Side-chain swaps in a minibinder against a DUF302 domain-containing protein from Pseudomonadota

Target sequence: MLETTTRLDPETAVERLKQAIEAQGLKLVSHINGQANAAKIGVEVPTDQILEVFHPSYAVRVWQACKHAGIDIPLRIHVSGEGGVLCIRTRSAREVFKPWASPELDAIGAELDPKLQAILDTLEAA

Starting binder sequence: GPKRVFSEEEWREVKRAYREFRRKLDNGTLTDEEFEEMMQIMEEMEEAGLLSKELIQALRREYEEMKAQ

Co-folded model of the target and the binder:
């Protein structure tokens, strides 16, 4: 598990994460705002958001190594918080790919994990 | 020098060997001899452009951590 915390407001934290994803040469595949979704059914909850992150060039390499490992992509960054502190968490790509016991998937994970760490590190200085 | 070409059968053998290597590394039963044998194969694959040096470096760190326990 890779993780960090920040006192940034949720909108600022998410914007920094989006910029950091792009700076690492990755793509924001989707963005799910759980708080906004709960509000649609009249329920107030703390911040809960998912950023799904990958890139087609990595996806092709994952499929070529093991097509069934496609179930484990894109990767997810979770933003949650209460009391003015956000927790930013993601499973490392090596952890995600480990059950496949594939040297090719483990290599992809070793490439991706420094990028995921760098993305999270942009919030640490805040 | 010419890059080694890995046949489909060779790839299946490497994947089977890697599965057992991964299991032993994870449960702390991997020997120095087993580690060095796998590293020779992986360095060959890296020279052929089939694996990244980042994976080899990560596995060496894991092995040193296993030995320190």
């Amino acid at each position: 598990m890779l993780e960090t915390t920040t006192r940034l407001d949720p909108e600022t934290a998410v914007e920094r994460l989006k910029q950091a994803i792009e700076a690492q040469g990755l793509k924001l595949v989707s963005h799910i705002n759980g708080q906004a979704n709960a509000a649609k059914i009249g329920v107030e909850v703390p911040t809960d958001q998912i950023l799904e992150v990958f890139h087609p060039s990595y996806a092709v390499r994952v499929w070529q190594a093991c097509k069934h490992a496609g179930i484990d992509i894109p990767l997810r960054i979770h933003v949650s918080g209460e009391g003015g502190v956000l927790c930013i968490r993601t499973r490392s790509a090596r952890e995600v790919f480990k059950p496949w016991a594939s040297p090719e998937l483990d290599a992809i994970g070793a490439e991706l994990d420094p990028k995921l760490q760098a993305i999270l590190d942009t919030l640490e200085a805040a | 020098g010419p890059k080694r070409v890995f046949s489909e059968e060779e790839w299946r053998e490497v994947k089977r060997a890697y599965r057992e290597f991964r299991r032993k590394l994870d449960n702390g039963t991997l020997t120095d001899e087993e580690f060095e044998e796998m590293m020779q194969i992986m360095e060959e694959m890296e020279e052929a452009g089939l694996l990244s040096k980042e994976l080899i470096q990560a596995l060496r760190r894991e092995y040193e951590e296993m030995k320190a326990q």

The site on the target consisted of Arg94, Lys98, Pro103, Glu104, Asp106, Ala107, Ala110 and Glu111, all in helices, plus Ala101 and Ser102 in a loop. The 69-residue binder met it mainly with its first and third helices, and the starting design served as the initial lead. All structures and binding effects here came from prediction, so treat them as presumably reasonable guesses, with nothing measured.

Candidate 1. The swap was K15R, in the binder's first helix, where Lys15 rested on the target's Pro103 and formed a salt bridge with its Glu104. Once it was introduced, the design became a weaker binder in the prediction. No reliable bound arrangement emerged, so the arginine's contacts were unknown. The positive charge had been kept, which suggested that shape mattered too: the broad guanidinium group may have fitted less well than lysine's slim tip.

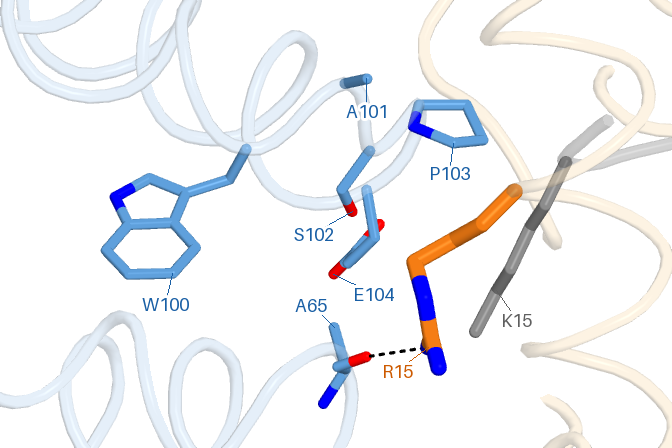
K15R beside the target's Ala101, Ser102, Pro103 and Glu104, with the old side chain in gray, the new one in orange and target residues in blue. Each close-up shows one of several predicted models, with close polar atoms joined by dashes; the text counts only contacts that most of the models share.

Candidate 2. This combined K15M, Y18W and R22W, all in the first helix. Besides Lys15, it replaced Tyr18, which lay across the target's Ala101, Ser102, Pro103 and Asp106 and hydrogen-bonded to Asp106, and Arg22, which sat near the target's similarly charged Arg94 and Lys98. Against the current lead, the trio was predicted to leave a poorer binder, and its placement was uncertain. Any relief from charge repulsion may have been outweighed by added bulk and lost polar groups, but no single swap could be blamed.

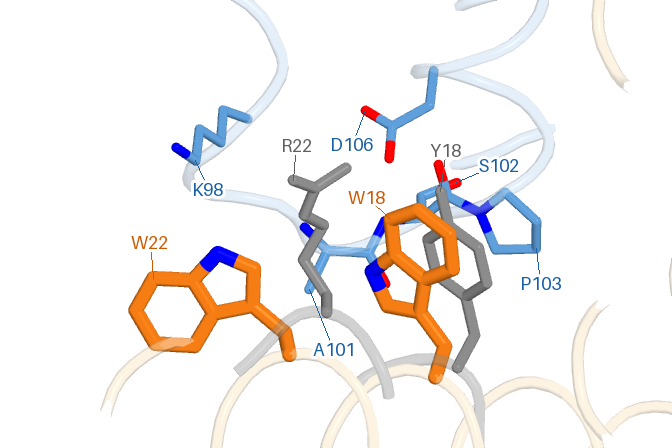
Y18W and R22W laid onto the earlier design's pose, near the target's Lys98, Ala101, Ser102, Pro103 and Asp106.

Candidate 3. Y18P replaced the binder tyrosine that covered the target's Ala101 to Pro103 stretch and bonded to Asp106. Put simply, it made the binder stick less tightly in the model, which could not settle on a complex. Proline has neither the aromatic ring nor the hydroxyl, and it lacks the backbone NH that a helix needs, so both the contact and the helix probably suffered.

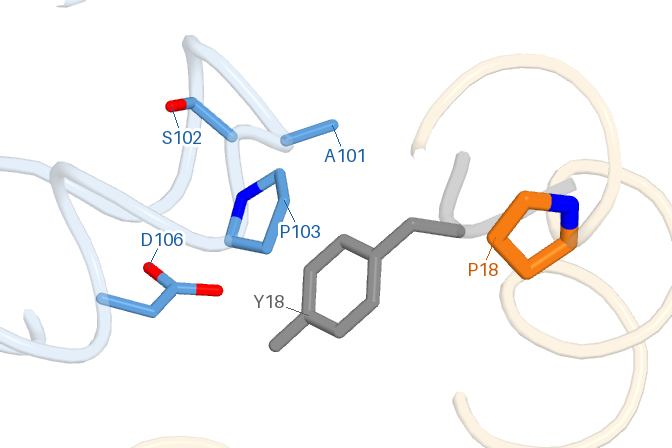
Y18P superimposed on the earlier design's pose, with the target's Ala101, Ser102, Pro103 and Asp106.

Candidate 4. S52Y changed a binder loop serine that only grazed the target's Ala107 and Glu111. With this swap made, the computed binding was worse, and there was no trustworthy docking to inspect. A light contact does not always mean spare room, and the large ring may have crowded the target helix or disturbed the binder's loop.

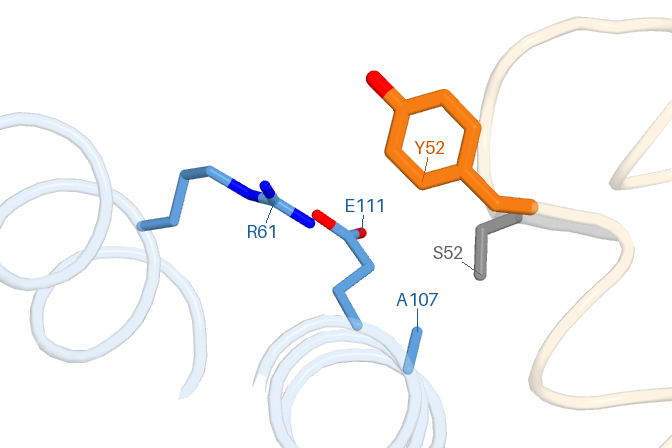
S52Y with the target's Arg61, Ala107 and Glu111.

Candidate 5. E62D shortened a side chain in the binder's third helix, where Glu62 formed a salt bridge with the target's Arg94. The E62D form was predicted to grip the target more tightly, and it became the current lead. Asp62 made the same salt bridge, so the contacts alone did not explain the gain. With one less methylene, aspartate may have held its charge against the arginine with less flexibility to give up.

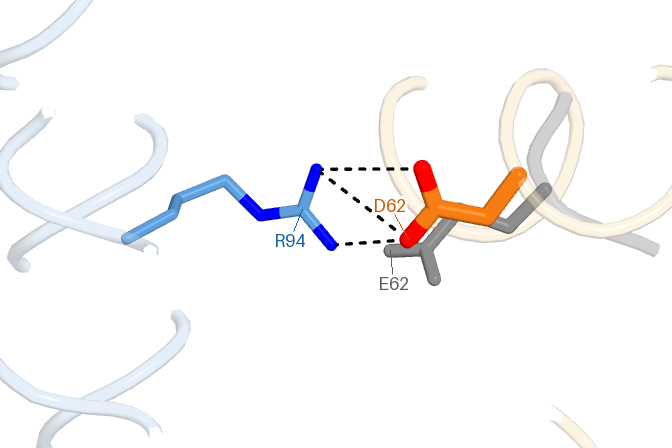
E62D and the target's Arg94.

Candidate 6. Y18W was tried alone, on the lead that now carried Asp62. The binder's Tyr18 still lay over the target's Ala101 to Pro103 and bonded to Asp106. With tryptophan there, the binder was expected to bind much less tightly, and no dependable pose was found. Being aromatic was apparently not enough. The indole is wider and carries its hydrogen-bond donor in a different place, so it probably could not match both the packing and the reach to Asp106.

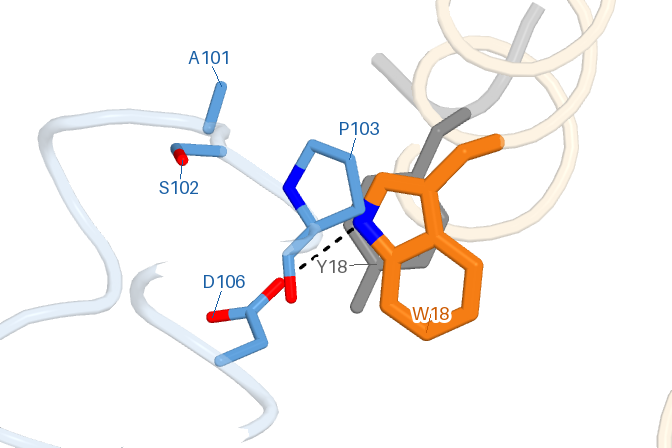
Y18W facing the target's Ala101, Ser102, Pro103 and Asp106.

Candidate 7. Y18V, S52I and L59D went in together. In the current lead, Tyr18 held its usual patch around the target's Pro103, Ser52 leaned on the target's Glu111, and Leu59, in the third helix, just brushed the target's Arg94. Once these were introduced, the design became a far weaker binder by prediction, with no clear position on the target. Losing the tyrosine was a plausible cause, though a greasy isoleucine beside Glu111 or a charge in place of a leucine could also have hurt.

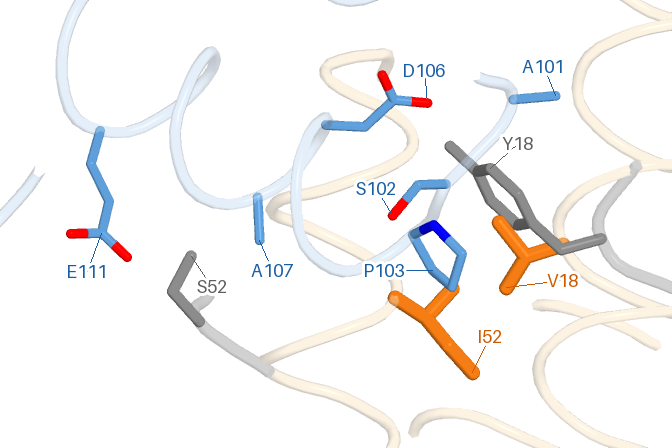
Y18V and S52I laid onto the earlier design's pose, near the target's Ala101 to Pro103, Asp106, Ala107 and Glu111.

Candidate 8. The swaps were W11N, Y18S and D62A. The binder's Trp11, in the first helix, lay against the target's Glu104, Tyr18 covered the Pro103 patch, and Asp62 paired with the target's Arg94. Against the current lead, this set was predicted to leave a much poorer binder, and the complex was too uncertain to read. It removed two aromatic surfaces and a salt bridge partner at once, so their shares could not be separated. Serine kept a hydroxyl, but probably on too short a side chain to reach Asp106.

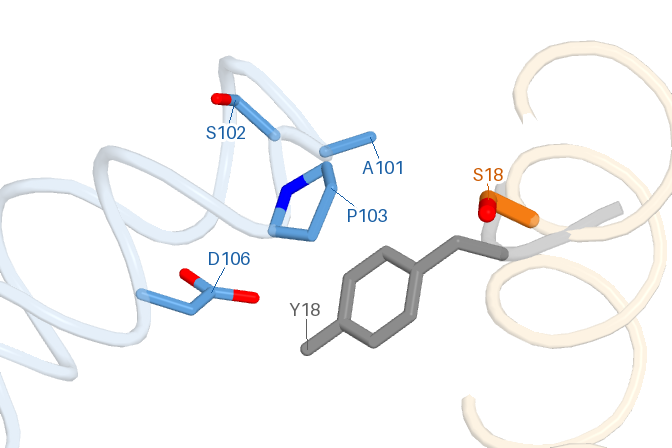
Y18S superimposed on the earlier design's pose, with the target's Ala101, Ser102, Pro103 and Asp106.

Candidate 9. A58K altered a third-helix alanine that sat against the target's Arg94. Put simply, the modelled binder stuck far less tightly, and it had no convincing bound orientation. Lysine brought a long, positively charged chain to a spot where a methyl group had met an arginine, so crowding and repulsion were both reasonable suspects.

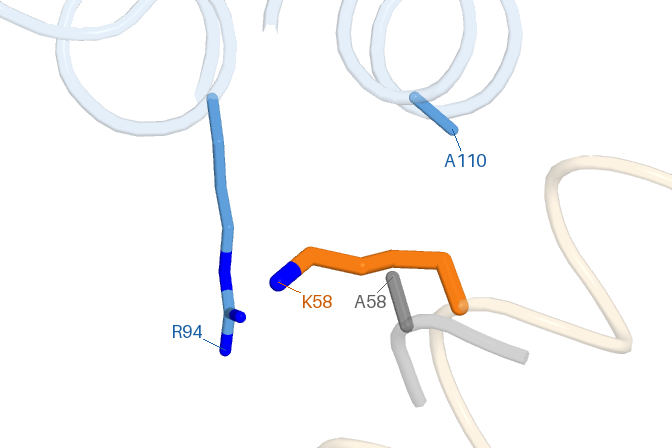
A58K with the target's Arg94 and Ala110.

Candidate 10. A58S added just a hydroxyl to the same binder alanine next to the target's Arg94. With this swap made, predicted binding was far worse, again without a credible pose. Serine is small and neutral, so bulk and charge could not account for both results here. The position more likely needed a compact, nonpolar side chain, and serine's weaker helix preference may have added to the cost.

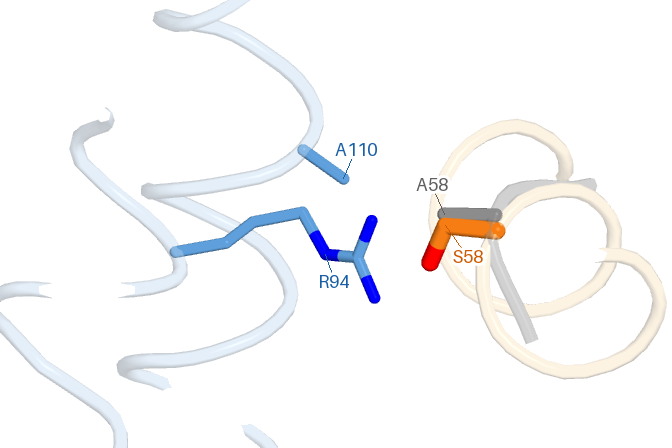
A58S with the target's Arg94 and Ala110.

Candidate 11. This one carried Y18W, D26E and S52I. The binder's Tyr18 covered the target's Pro103 patch, Asp26 in the first helix formed a salt bridge with the target's Lys98, and Ser52 touched the target's Glu111. This form was computed to grip the target much less tightly and could not be placed with confidence. Y18W had already caused a large predicted drop by itself, so little could be learned about the other two swaps.

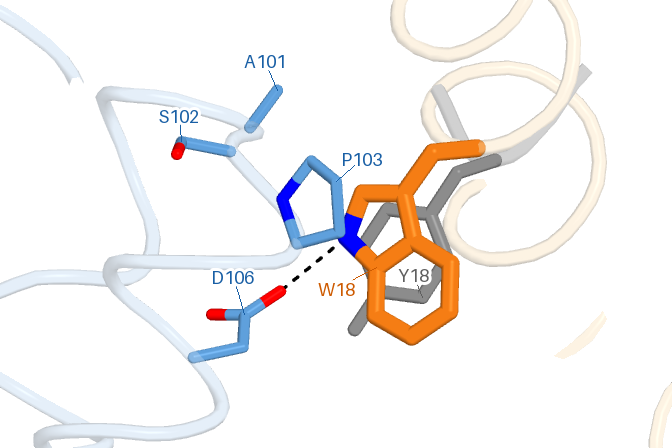
Y18W near the target's Ala101, Ser102, Pro103 and Asp106.

Candidate 12. K15E reversed the charge of the binder lysine that rested on the target's Pro103 and paired with its Glu104. With K15E, the binder was expected to bind less tightly. Glu15 made only glancing contact with the target's Ala101 and Pro103, and the salt bridge was gone. An acid near Glu104 was probably unwelcome, but since arginine had also fared worse, lysine's particular length and shape seemed to count along with its charge.

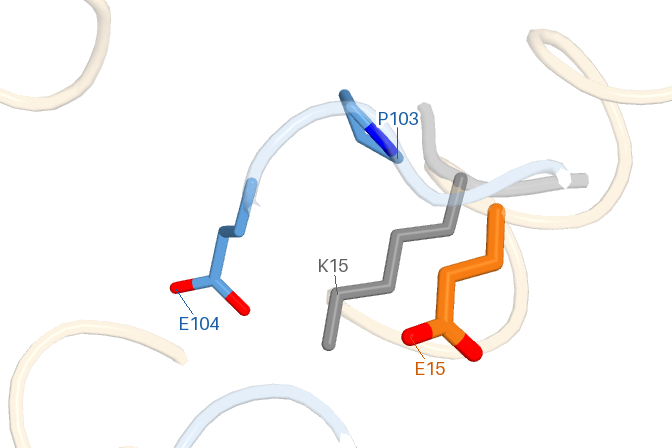
K15E next to the target's Pro103 and Glu104.

Candidate 13. Q57R changed a glutamine in the binder's third helix that had no consistent contact with the target. Once it was introduced, the design was neither a clearly tighter nor a clearly weaker binder in the prediction, and the swap was not kept. Arg57 found no lasting partner either. The position probably faced solvent, where one long polar side chain can often replace another.

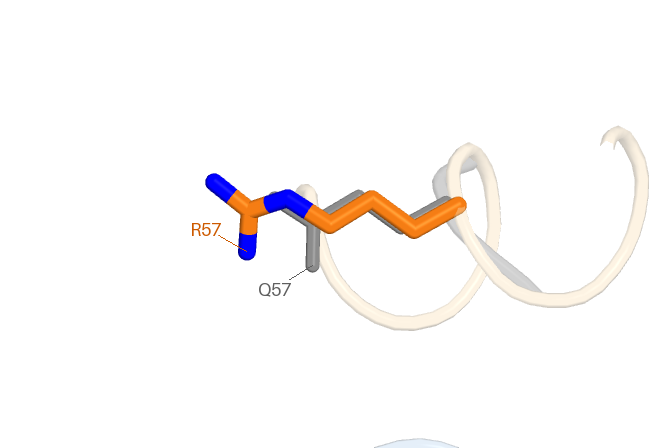
Q57R, with no target residue close enough to be drawn.

Candidate 14. L51M replaced a binder loop leucine that nestled against the target's Pro103. Against the current lead, it was predicted to leave binding essentially unchanged, and it was not carried forward. Met51 only skimmed Pro103, and the binder's Lys15 also stopped packing on that proline. The looser contacts did not show up in the outcome, perhaps because methionine kept the spot hydrophobic.

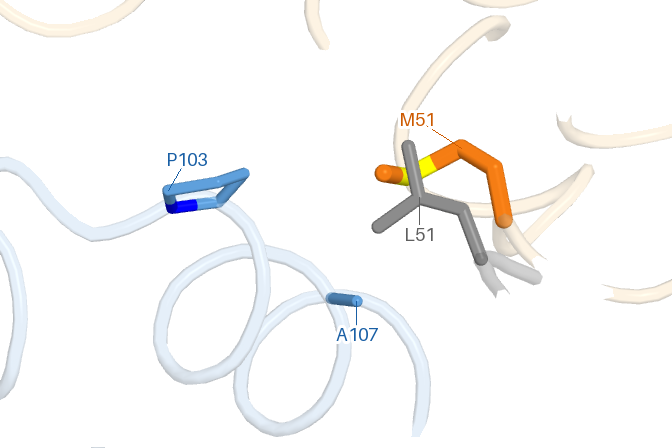
L51M with the target's Pro103 and Ala107.

Candidate 15. E37A and M42L in the binder's second helix were combined with E64A in its third. None of the original residues touched the target consistently. Put simply, the three together made the binder stick more tightly in the model, and this became the current lead, with Asp62 retained. The new residues also stayed clear of the target, so contacts offered no explanation. Alanine and leucine both favor helices and may have steadied the fold, though the credit belonged only to the group.

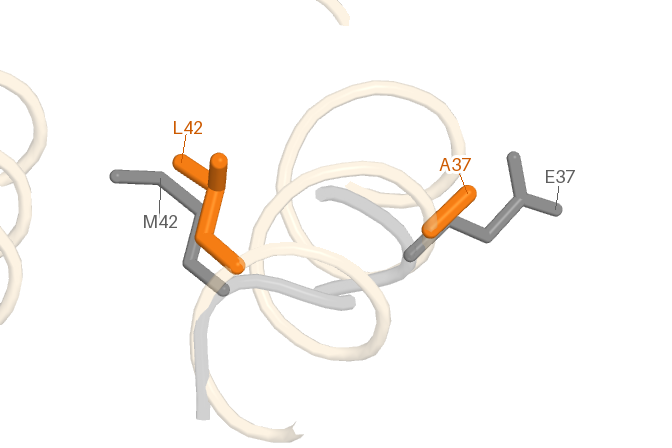
E37A and M42L, with no target residue near enough to appear.

Candidate 16. M45A trimmed a second-helix methionine that made no regular contact with the target. With this swap made, predicted binding was far better, and the design took over as the current lead. Ala45 did not engage the target either, and the salt bridge between the binder's Lys15 and the target's Glu104 disappeared, so that pair was apparently dispensable here. The contacts did not account for the gain. A smaller side chain may have let the binder's helices settle into an arrangement better matched to the site.

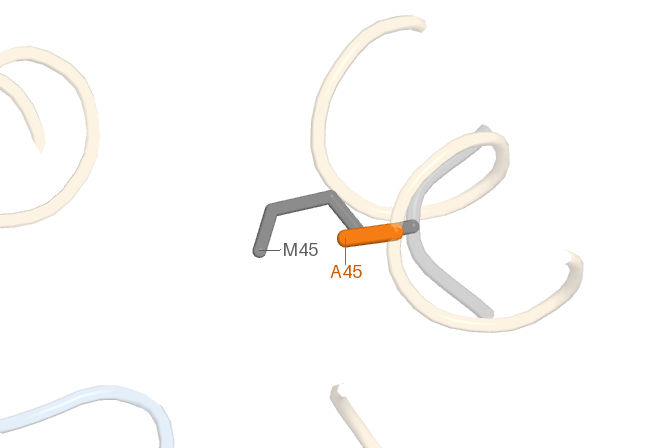
M45A, with no target residue within drawing range.

The best design overall was candidate 16, carrying E37A, M42L, M45A, E62D and E64A. It was predicted to bind far better than the starting design, with a confidently modelled interface.

Final binder sequence: GPKRVFSEEEWREVKRAYREFRRKLDNGTLTDEEFEAMMQILEEAEEAGLLSKELIQALRRDYAEMKAQ

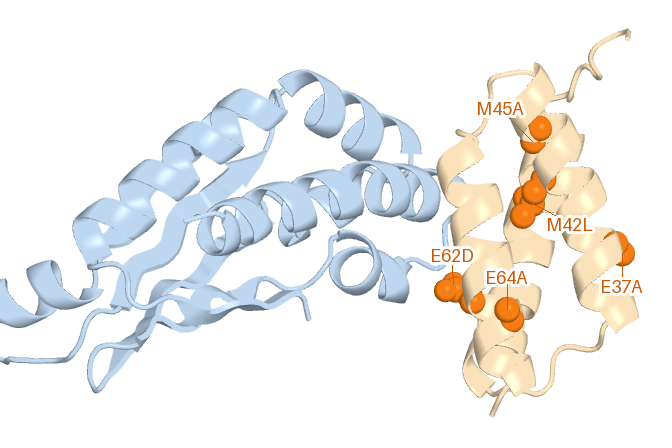
The whole final complex, with the target in pale blue, the binder in pale orange and the side chains that differ from the start as orange spheres.

For this target, the predictions favored a tyrosine at binder position 18, lying across the target's Ala101, Ser102 and Pro103 and hydrogen-bonding to Asp106. Every candidate that replaced it fared worse. Around it, the final model had Lys15 on the target's Pro103, Arg19 on Ala101, Trp11 packed against and hydrogen-bonded to Glu104, Leu51 on Pro103 and Glu104, and Leu55 on Pro103, Asp106 and Ala107. Lysine was preferred to arginine or glutamate at 15, while 51 also accepted methionine.

At the target's basic edge, the predictions favored alanine at binder position 58 against Arg94, and aspartate over glutamate at 62 to pair with it. The binder's Asp26 paired with Lys98, although its value was never isolated. Toward the acidic end, the binder's small, polar Ser52 hydrogen-bonded to the target's Glu111, and Glu54 lay on Ala110 and Glu111. The binder's Arg22, Glu54 and Arg61 all remained near like charges on the target, and none was changed alone.

The changes the predictions argued against were replacing Tyr18, even with tryptophan, putting a polar or long side chain at 58, and adding bulk at 52. They also rewarded looking beyond the contact surface, since the largest single gain came from alanine at binder position 45, which had no lasting contact with the target.